Researcher: The site on this Pseudomonas acyl carrier protein is mostly helical, with greasy side chains lying close to acidic ones. How does a nanobody cover the former without stranding the latter away from water?

The target sequence is MSNTILRLIEESMEADENTVSLGQVLEWDSIAVVTFMALVDERLGKTISADRLNKCETVDEVVELVAA

The starting nanobody is QVQLVETGGGLVQPGGSLKLSCAASGSLSDYGIFGWYRQAPGKQRELVATMNPSGNEYSEDSVKGRFTISRDNAKNTVYLQMNSLKPEDTAVYYCNAIDVGYTIQTYWGQGTQVTVSS

Modeller: All structures and outcomes here are computed, and none is an experimental measurement. Numbering is sequential along each chain, not an antibody scheme. Each variant is compared with the reference, the best design so far, and its substitutions carry forward only if it takes over that role.

Researcher: What does phenylalanine in place of Tyr58, in the binder's CDR2, do?

Modeller: It is predicted to be tolerated, with no real gain. The ring still rests against target Ala50 and Asp51 but loses the hydrogen bond to Asn54, which therefore seems dispensable. Elsewhere, binder Tyr31 reaches target Glu42.

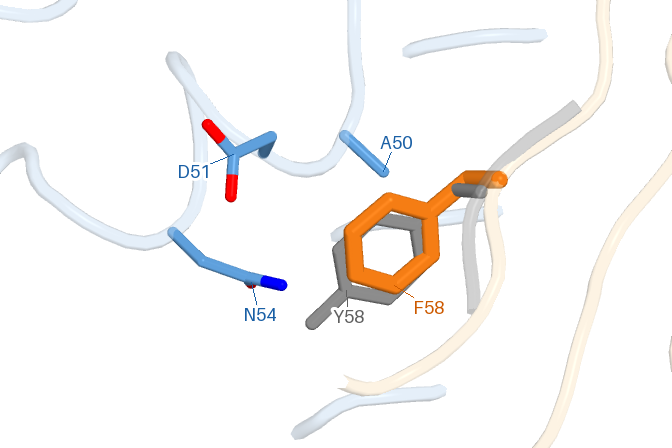
Phenylalanine in place of Tyr58 near target Ala50, Asp51 and Asn54, with the old side chain gray, the new one orange and target residues blue. The close-ups each come from a single predicted structure, whose polar contacts are dashed; a bond that most other predictions lack is treated as absent in the text.

Researcher: And leucine in place of Tyr58, with histidine in place of Ser59?

Modeller: That variant is a poorer predicted binder. Leucine touches target Ala50 and Asn54 but gives up Asp51 and the hydrogen bond, while binder Ile33 loses target Met37. Neither residue at 59 makes lasting contact. A flat ring may suit 58 better, though the substitutions are not separated.

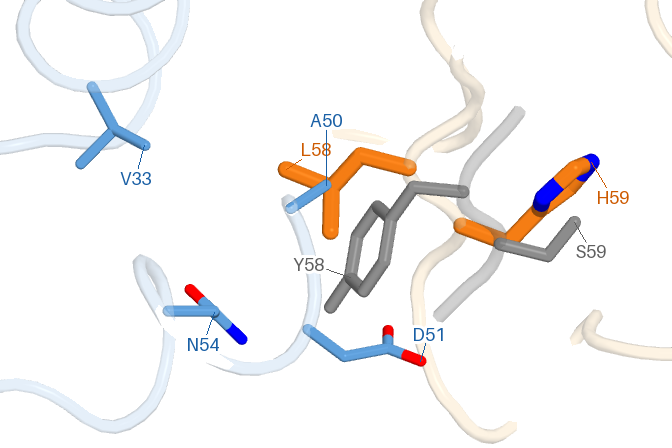
Leucine in place of Tyr58 and histidine in place of Ser59, with target Ala50, Asp51 and Asn54.

Researcher: What about asparagine in place of Thr50 in CDR2, and arginine in place of Ile104 in CDR3?

Modeller: The pair comes out far behind in the prediction, with no reliable binding geometry. In the reference, Thr50 meets target Val34, and Ile104 lies against Glu11, Thr35 and Leu39. Both replacements put more polar groups on largely nonpolar surface, so either could be responsible.

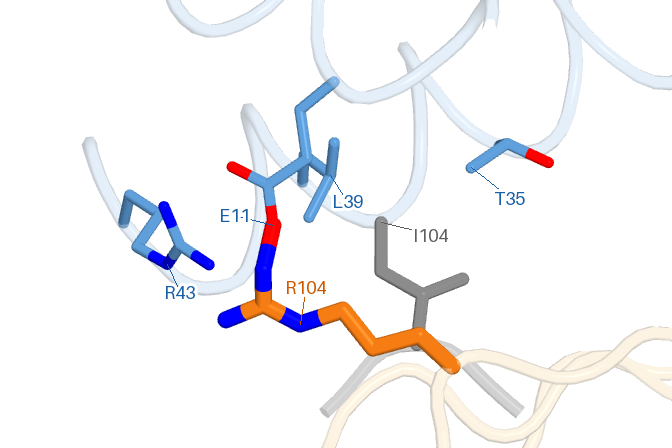
Arginine in place of Ile104, with target Glu11, Thr35, Leu39 and Arg43.

Researcher: Suppose we take arginine in place of Tyr58 and phenylalanine in place of Ile104?

Modeller: The calculation strongly disfavors that, and the docking is too uncertain to assign new contacts. Arginine might seem a natural partner for target Asp51, but it removes the ring over Ala50. Phenylalanine stays hydrophobic yet may be too bulky beside target Thr35 and Leu39.

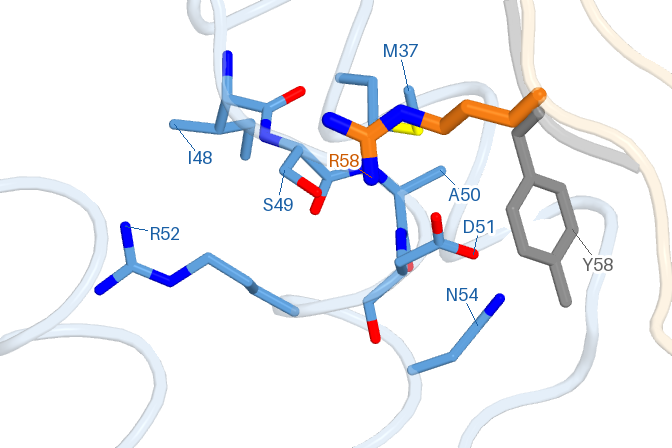
Arginine in place of Tyr58, laid onto the earlier pose, with target Ala50, Asp51 and Asn54.

Researcher: How about histidine in place of Tyr58, with glutamate in place of Ile98 in CDR3?

Modeller: This is far inferior by the score, and no dependable pose emerges. Ile98 covers target Val34 and Thr35, where a carboxylate would probably shed water without finding a countercharge. Histidine's share of the damage is unknown.

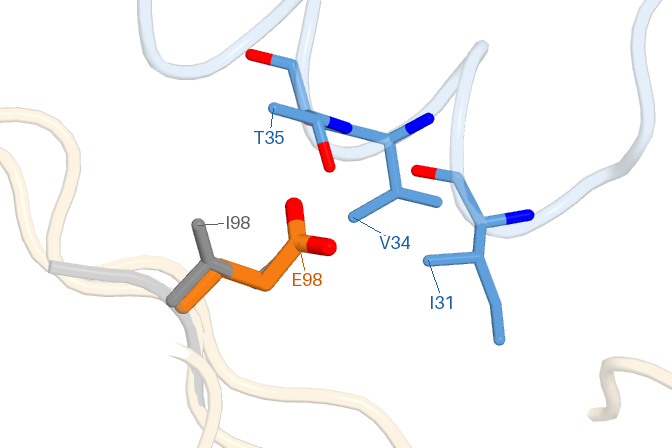
Glutamate in place of Ile98, laid onto the earlier pose, with target Ile31, Val34 and Thr35.

Researcher: And glutamine in place of Ile98, plus serine in place of Asn52 in CDR2?

Modeller: That is predicted to be very damaging, again leaving the placement unresolved. Asn52 only grazes target Thr47, so suspicion falls more on glutamine. Even an uncharged amide may be a poor cover for target Val34.

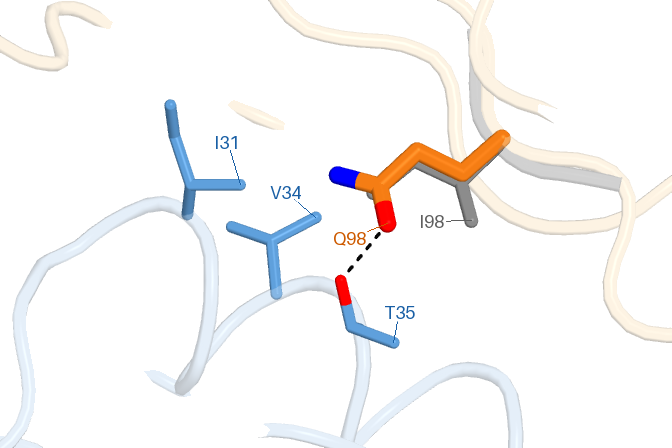
Glutamine in place of Ile98, with target Ile31, Val34 and Thr35.

Researcher: What happens with leucine in place of Asn52 and methionine in place of Ile104?

Modeller: The variant comes out behind in the prediction, and the binder shifts. Leu52 reaches target Met37 and Asp41, and binder Ser54 hydrogen bonds to Asp41. But Met104 keeps only Thr35, abandoning Glu11 and Leu39, and binder residues 33, 56 and 58 lose contacts too. The new grip apparently fails to repay those losses.

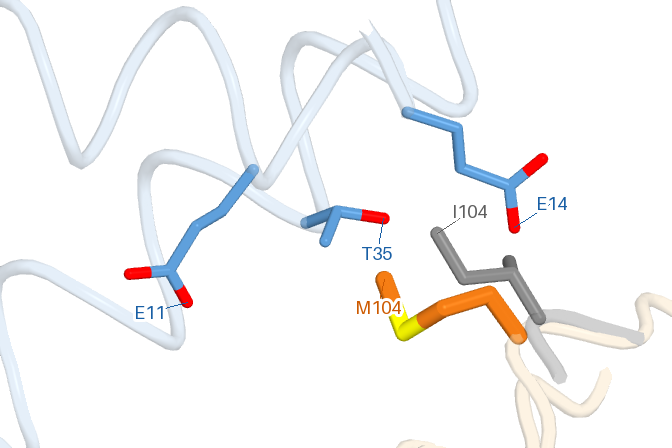
Methionine in place of Ile104, with the old binder laid onto the new pose, near target Glu11, Glu14 and Thr35.

Researcher: In CDR1, what does phenylalanine in place of Ile33 do?

Modeller: It is about level by the score. The ring retains target Val34, Met37 and Ala38 and extends to Asp41, while binder Asn56 loses target Thr47. There seems to be room for a larger side chain, without a clear reward.

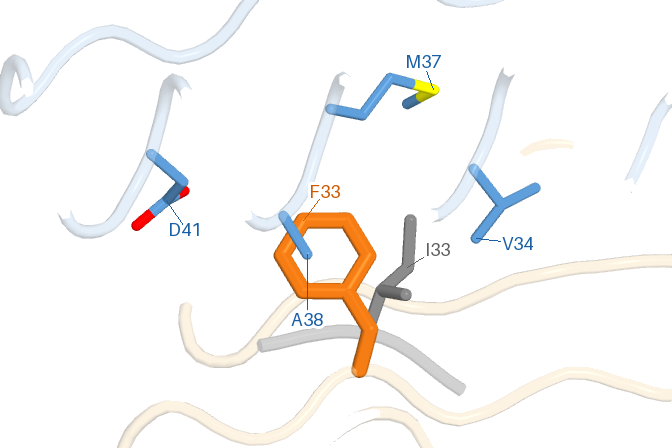
Phenylalanine in place of Ile33, with target Val34, Met37, Ala38 and Asp41.

Researcher: And tyrosine in place of Ile33, with threonine in place of Ser59?

Modeller: The prediction is essentially unchanged. Tyrosine covers the same surface as phenylalanine and hydrogen bonds to target Asp41 and the Met37 backbone. Binder Asn56 again loses Thr47, and Thr59 stays out of the interface. The new bonds may merely replace ones made with water.

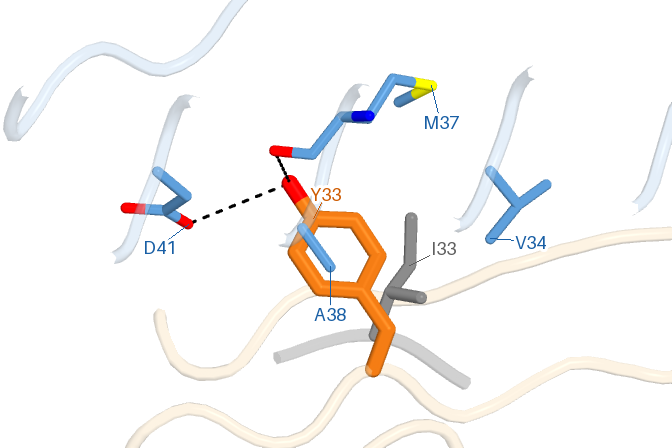
Tyrosine in place of Ile33, with target Val34, Met37, Ala38 and Asp41.

Researcher: What of aspartate in place of Asn56 in CDR2, with leucine in place of Ile98?

Modeller: Together they are disfavored by the calculation. Leucine keeps isoleucine's contacts with target Val34 and Thr35, whereas Asp56 only brushes Thr47, which asparagine leans on. Adding negative charge near an acidic target is a plausible cost, though unproven.

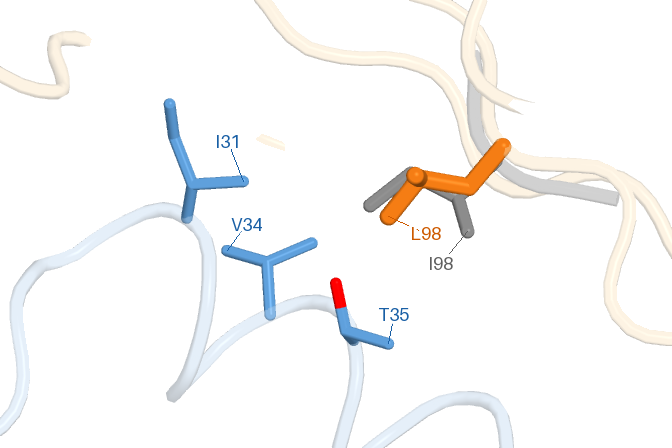
Leucine in place of Ile98, with target Ile31, Val34 and Thr35.

Researcher: How does arginine in place of Asn52 fare, with histidine in place of Thr106 in CDR3?

Modeller: That variant is a better predicted binder and becomes the reference. Where asparagine hardly reaches the target, arginine forms a salt bridge with Asp41, hydrogen bonds to the Ile48 backbone and lies along Thr47, which binder Asn56 relinquishes. His106 adds a hydrogen bond to target Thr35, where threonine has no stable contact. Both supply polar partners, and either may drive the gain.

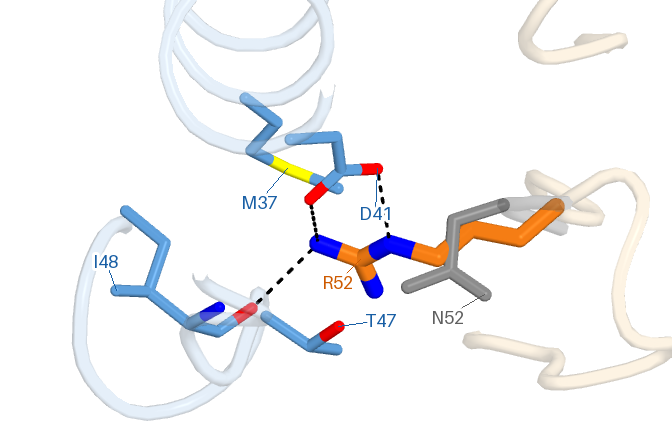
Arginine in place of Asn52, with target Met37, Asp41, Thr47 and Ile48.

Researcher: On that background, what about phenylalanine in place of Ile33, with arginine in place of Gly101 in CDR3?

Modeller: The pair is predicted to be advantageous, and both carry forward. Phe33 again extends to target Asp41, and binder Leu47 gains a backbone hydrogen bond to target Ser30. Gly101 skims target Arg43, while Arg101 skims Glu42. Since phenylalanine alone is neutral in the starting design, the added positive charge or the new background may matter, but the contacts do not settle it.

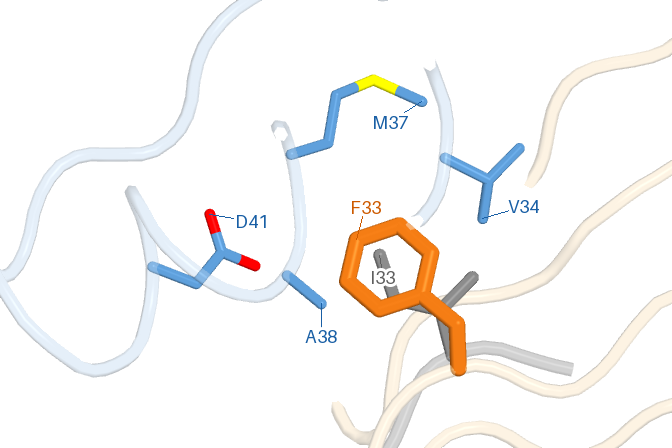
Phenylalanine in place of Ile33, with target Val34, Met37, Ala38 and Asp41.

Researcher: And leucine in place of Ile98 by itself?

Modeller: It is superior by the score and joins the reference. Isoleucine here touches only target Val34; leucine spans Val34 and Ala38, and binder His106 settles against target Ile31. Branching farther from the backbone probably fits this surface better. Its earlier showing may reflect Asp56 or the different background.

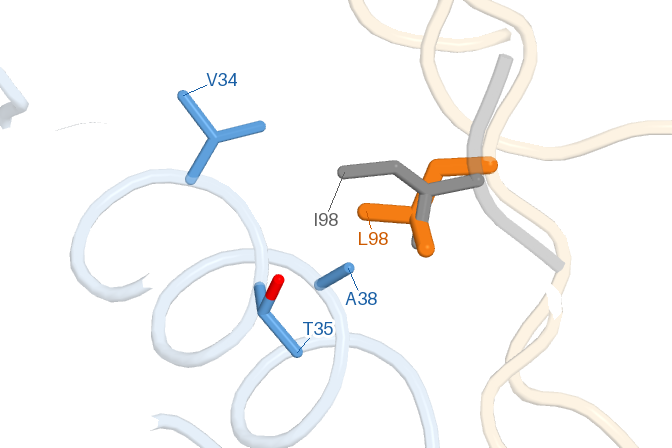
Leucine in place of Ile98, with target Val34, Thr35 and Ala38.

Researcher: What follows from tyrosine in place of Arg52 and asparagine in place of Leu98?

Modeller: The result is a much poorer predicted binder. Tyrosine contacts target Met37 and Thr47 and hydrogen bonds to the Ile48 and Ala50 backbone, but the Asp41 salt bridge disappears. Asn98 scarcely reaches Val34 and Ala38, and binder His106 leaves Ile31. Backbone bonds apparently cannot offset losing both charge pairing and hydrophobic cover.

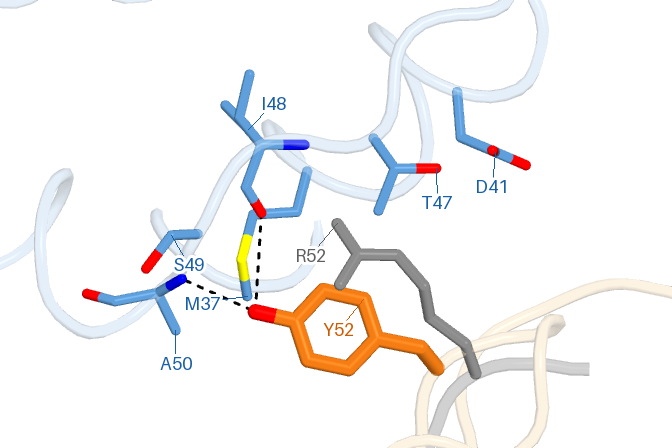
Tyrosine in place of Arg52, with target Met37, Asp41, Thr47, Ile48 and Ala50.

Researcher: In CDR1, what about isoleucine in place of Leu28 and asparagine in place of Gly32?

Modeller: This comes out ahead in the prediction, giving a new reference. Glycine offers no lasting contact, whereas Asn32 meets target Ala38 and hydrogen bonds to Glu42. Binder Arg101 also closes on Glu42, though Phe33 loses Asp41. Position 28 stays off the target, so asparagine is the likelier contributor, but an indirect effect of isoleucine remains possible.

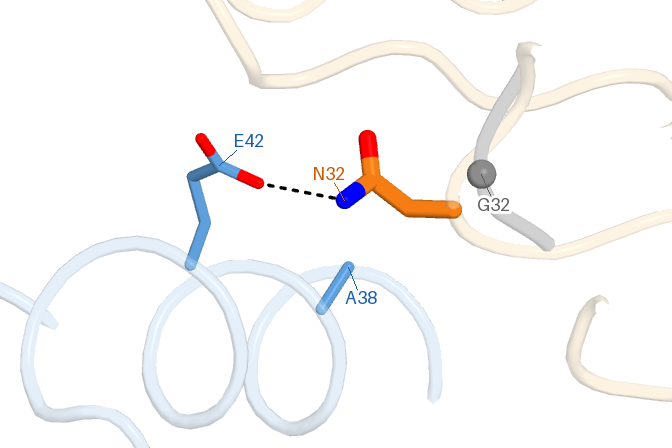
Asparagine in place of Gly32, with target Ala38 and Glu42.

Researcher: And leucine in place of both Arg52 and Ile104?

Modeller: The calculation disfavors that heavily. Leu52 trades the Asp41 salt bridge and Thr47 contact for target Met37, and Leu104 holds Thr35 and Leu39 but loses Glu11. Binder Asn32 loses its contacts and Phe33 slips off target Val34. A new salt bridge from binder Arg101 to Glu42 does not rescue it.

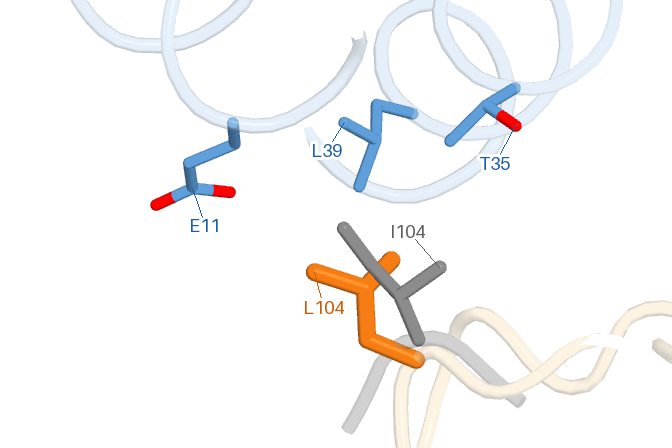
Leucine in place of Ile104, with target Glu11, Thr35 and Leu39.

Researcher: What does glutamine in place of Leu98 do alone?

Modeller: It is far inferior by the score. Glutamine hydrogen bonds to target Thr35 but leaves Val34 and Ala38, while binder Asn32 loses Ala38 and His106 loses Ile31. This isolated change supports the inference that 98 needs hydrophobic bulk more than a polar bond.

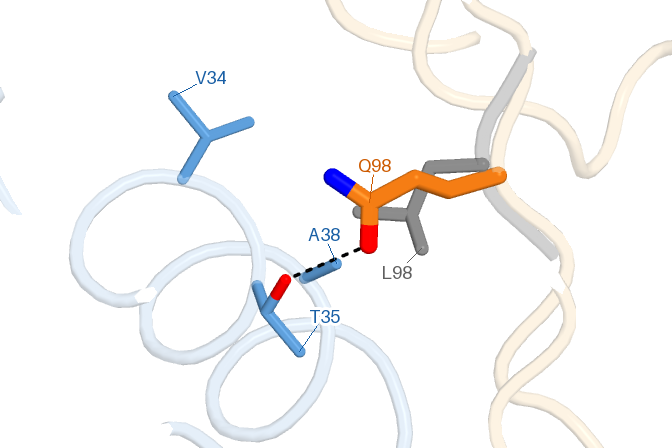
Glutamine in place of Leu98, with target Val34, Thr35 and Ala38.

Researcher: And methionine in place of Val100, in CDR3?

Modeller: That is predicted to be damaging. Methionine keeps target Ala38 and Leu39, but both it and binder Arg101 lose Glu42. Compact valine may hold this loop closer than a long, flexible chain can.

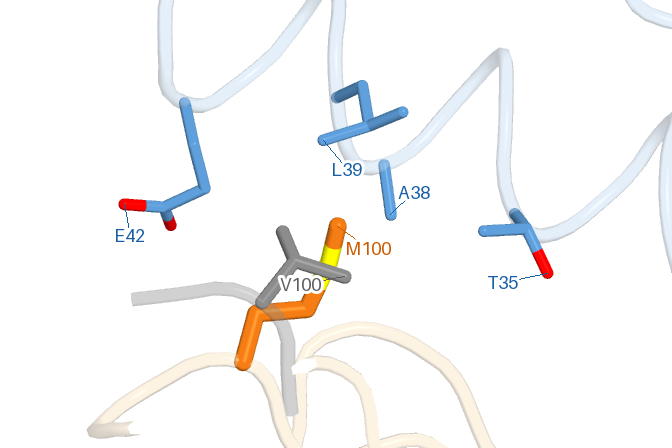
Methionine in place of Val100, with target Thr35, Ala38, Leu39 and Glu42.

Researcher: What about serine in place of the binder's Asp30, in CDR1?

Modeller: It is predicted to be neutral, so aspartate stays. Neither side chain steadily touches the target, and removing a charge this far out seems to matter little.

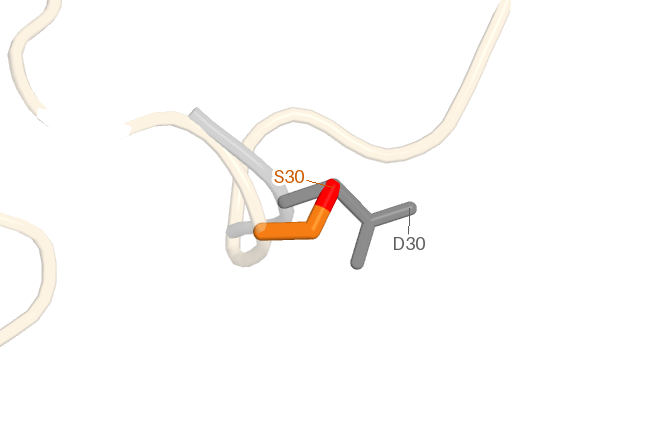
Serine in place of Asp30, with no target residue close enough to draw.

Researcher: Which design is best overall?

Modeller: The one carrying Ile28, Asn32, Phe33, Arg52, Leu98, Arg101 and His106. It is a far better predicted binder than the start, with a confidently modelled interface.

Its sequence is QVQLVETGGGLVQPGGSLKLSCAASGSISDYNFFGWYRQAPGKQRELVATMRPSGNEYSEDSVKGRFTISRDNAKNTVYLQMNSLKPEDTAVYYCNALDVRYTIQHYWGQGTQVTVSS

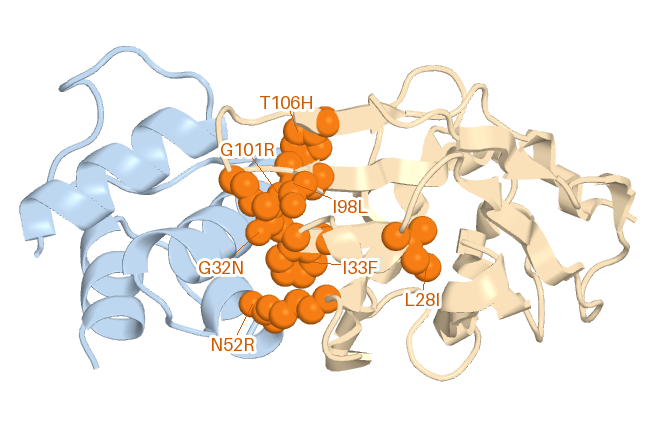
The whole final complex, target pale blue and binder pale orange, with side chains that differ from the start as orange spheres.

Researcher: So what does this target want from a binder?

Modeller: The predictions favor hydrophobic cover over target Val34, Met37, Ala38 and Leu39, supplied by binder Phe33, Leu98, Val100 and Ile104, with framework Tyr37 and Trp108 over target Ile31. Around that, they favor matched polar partners: binder Arg52 for Asp41, Asn32 and Arg101 near Glu42, and His106 for Thr35, although these arrive in paired substitutions. An aromatic ring at 58 suits target Ala50 and Asp51, where binder Lys64 makes a salt bridge and Asp61 remains a nearby like charge.

They argue against polar side chains at 98 and methionine at 100. Every variant that replaces Ile104 or removes Arg52 also falls behind, always alongside another substitution. Extra hydrogen bonds are not expected to help when they cost hydrophobic cover.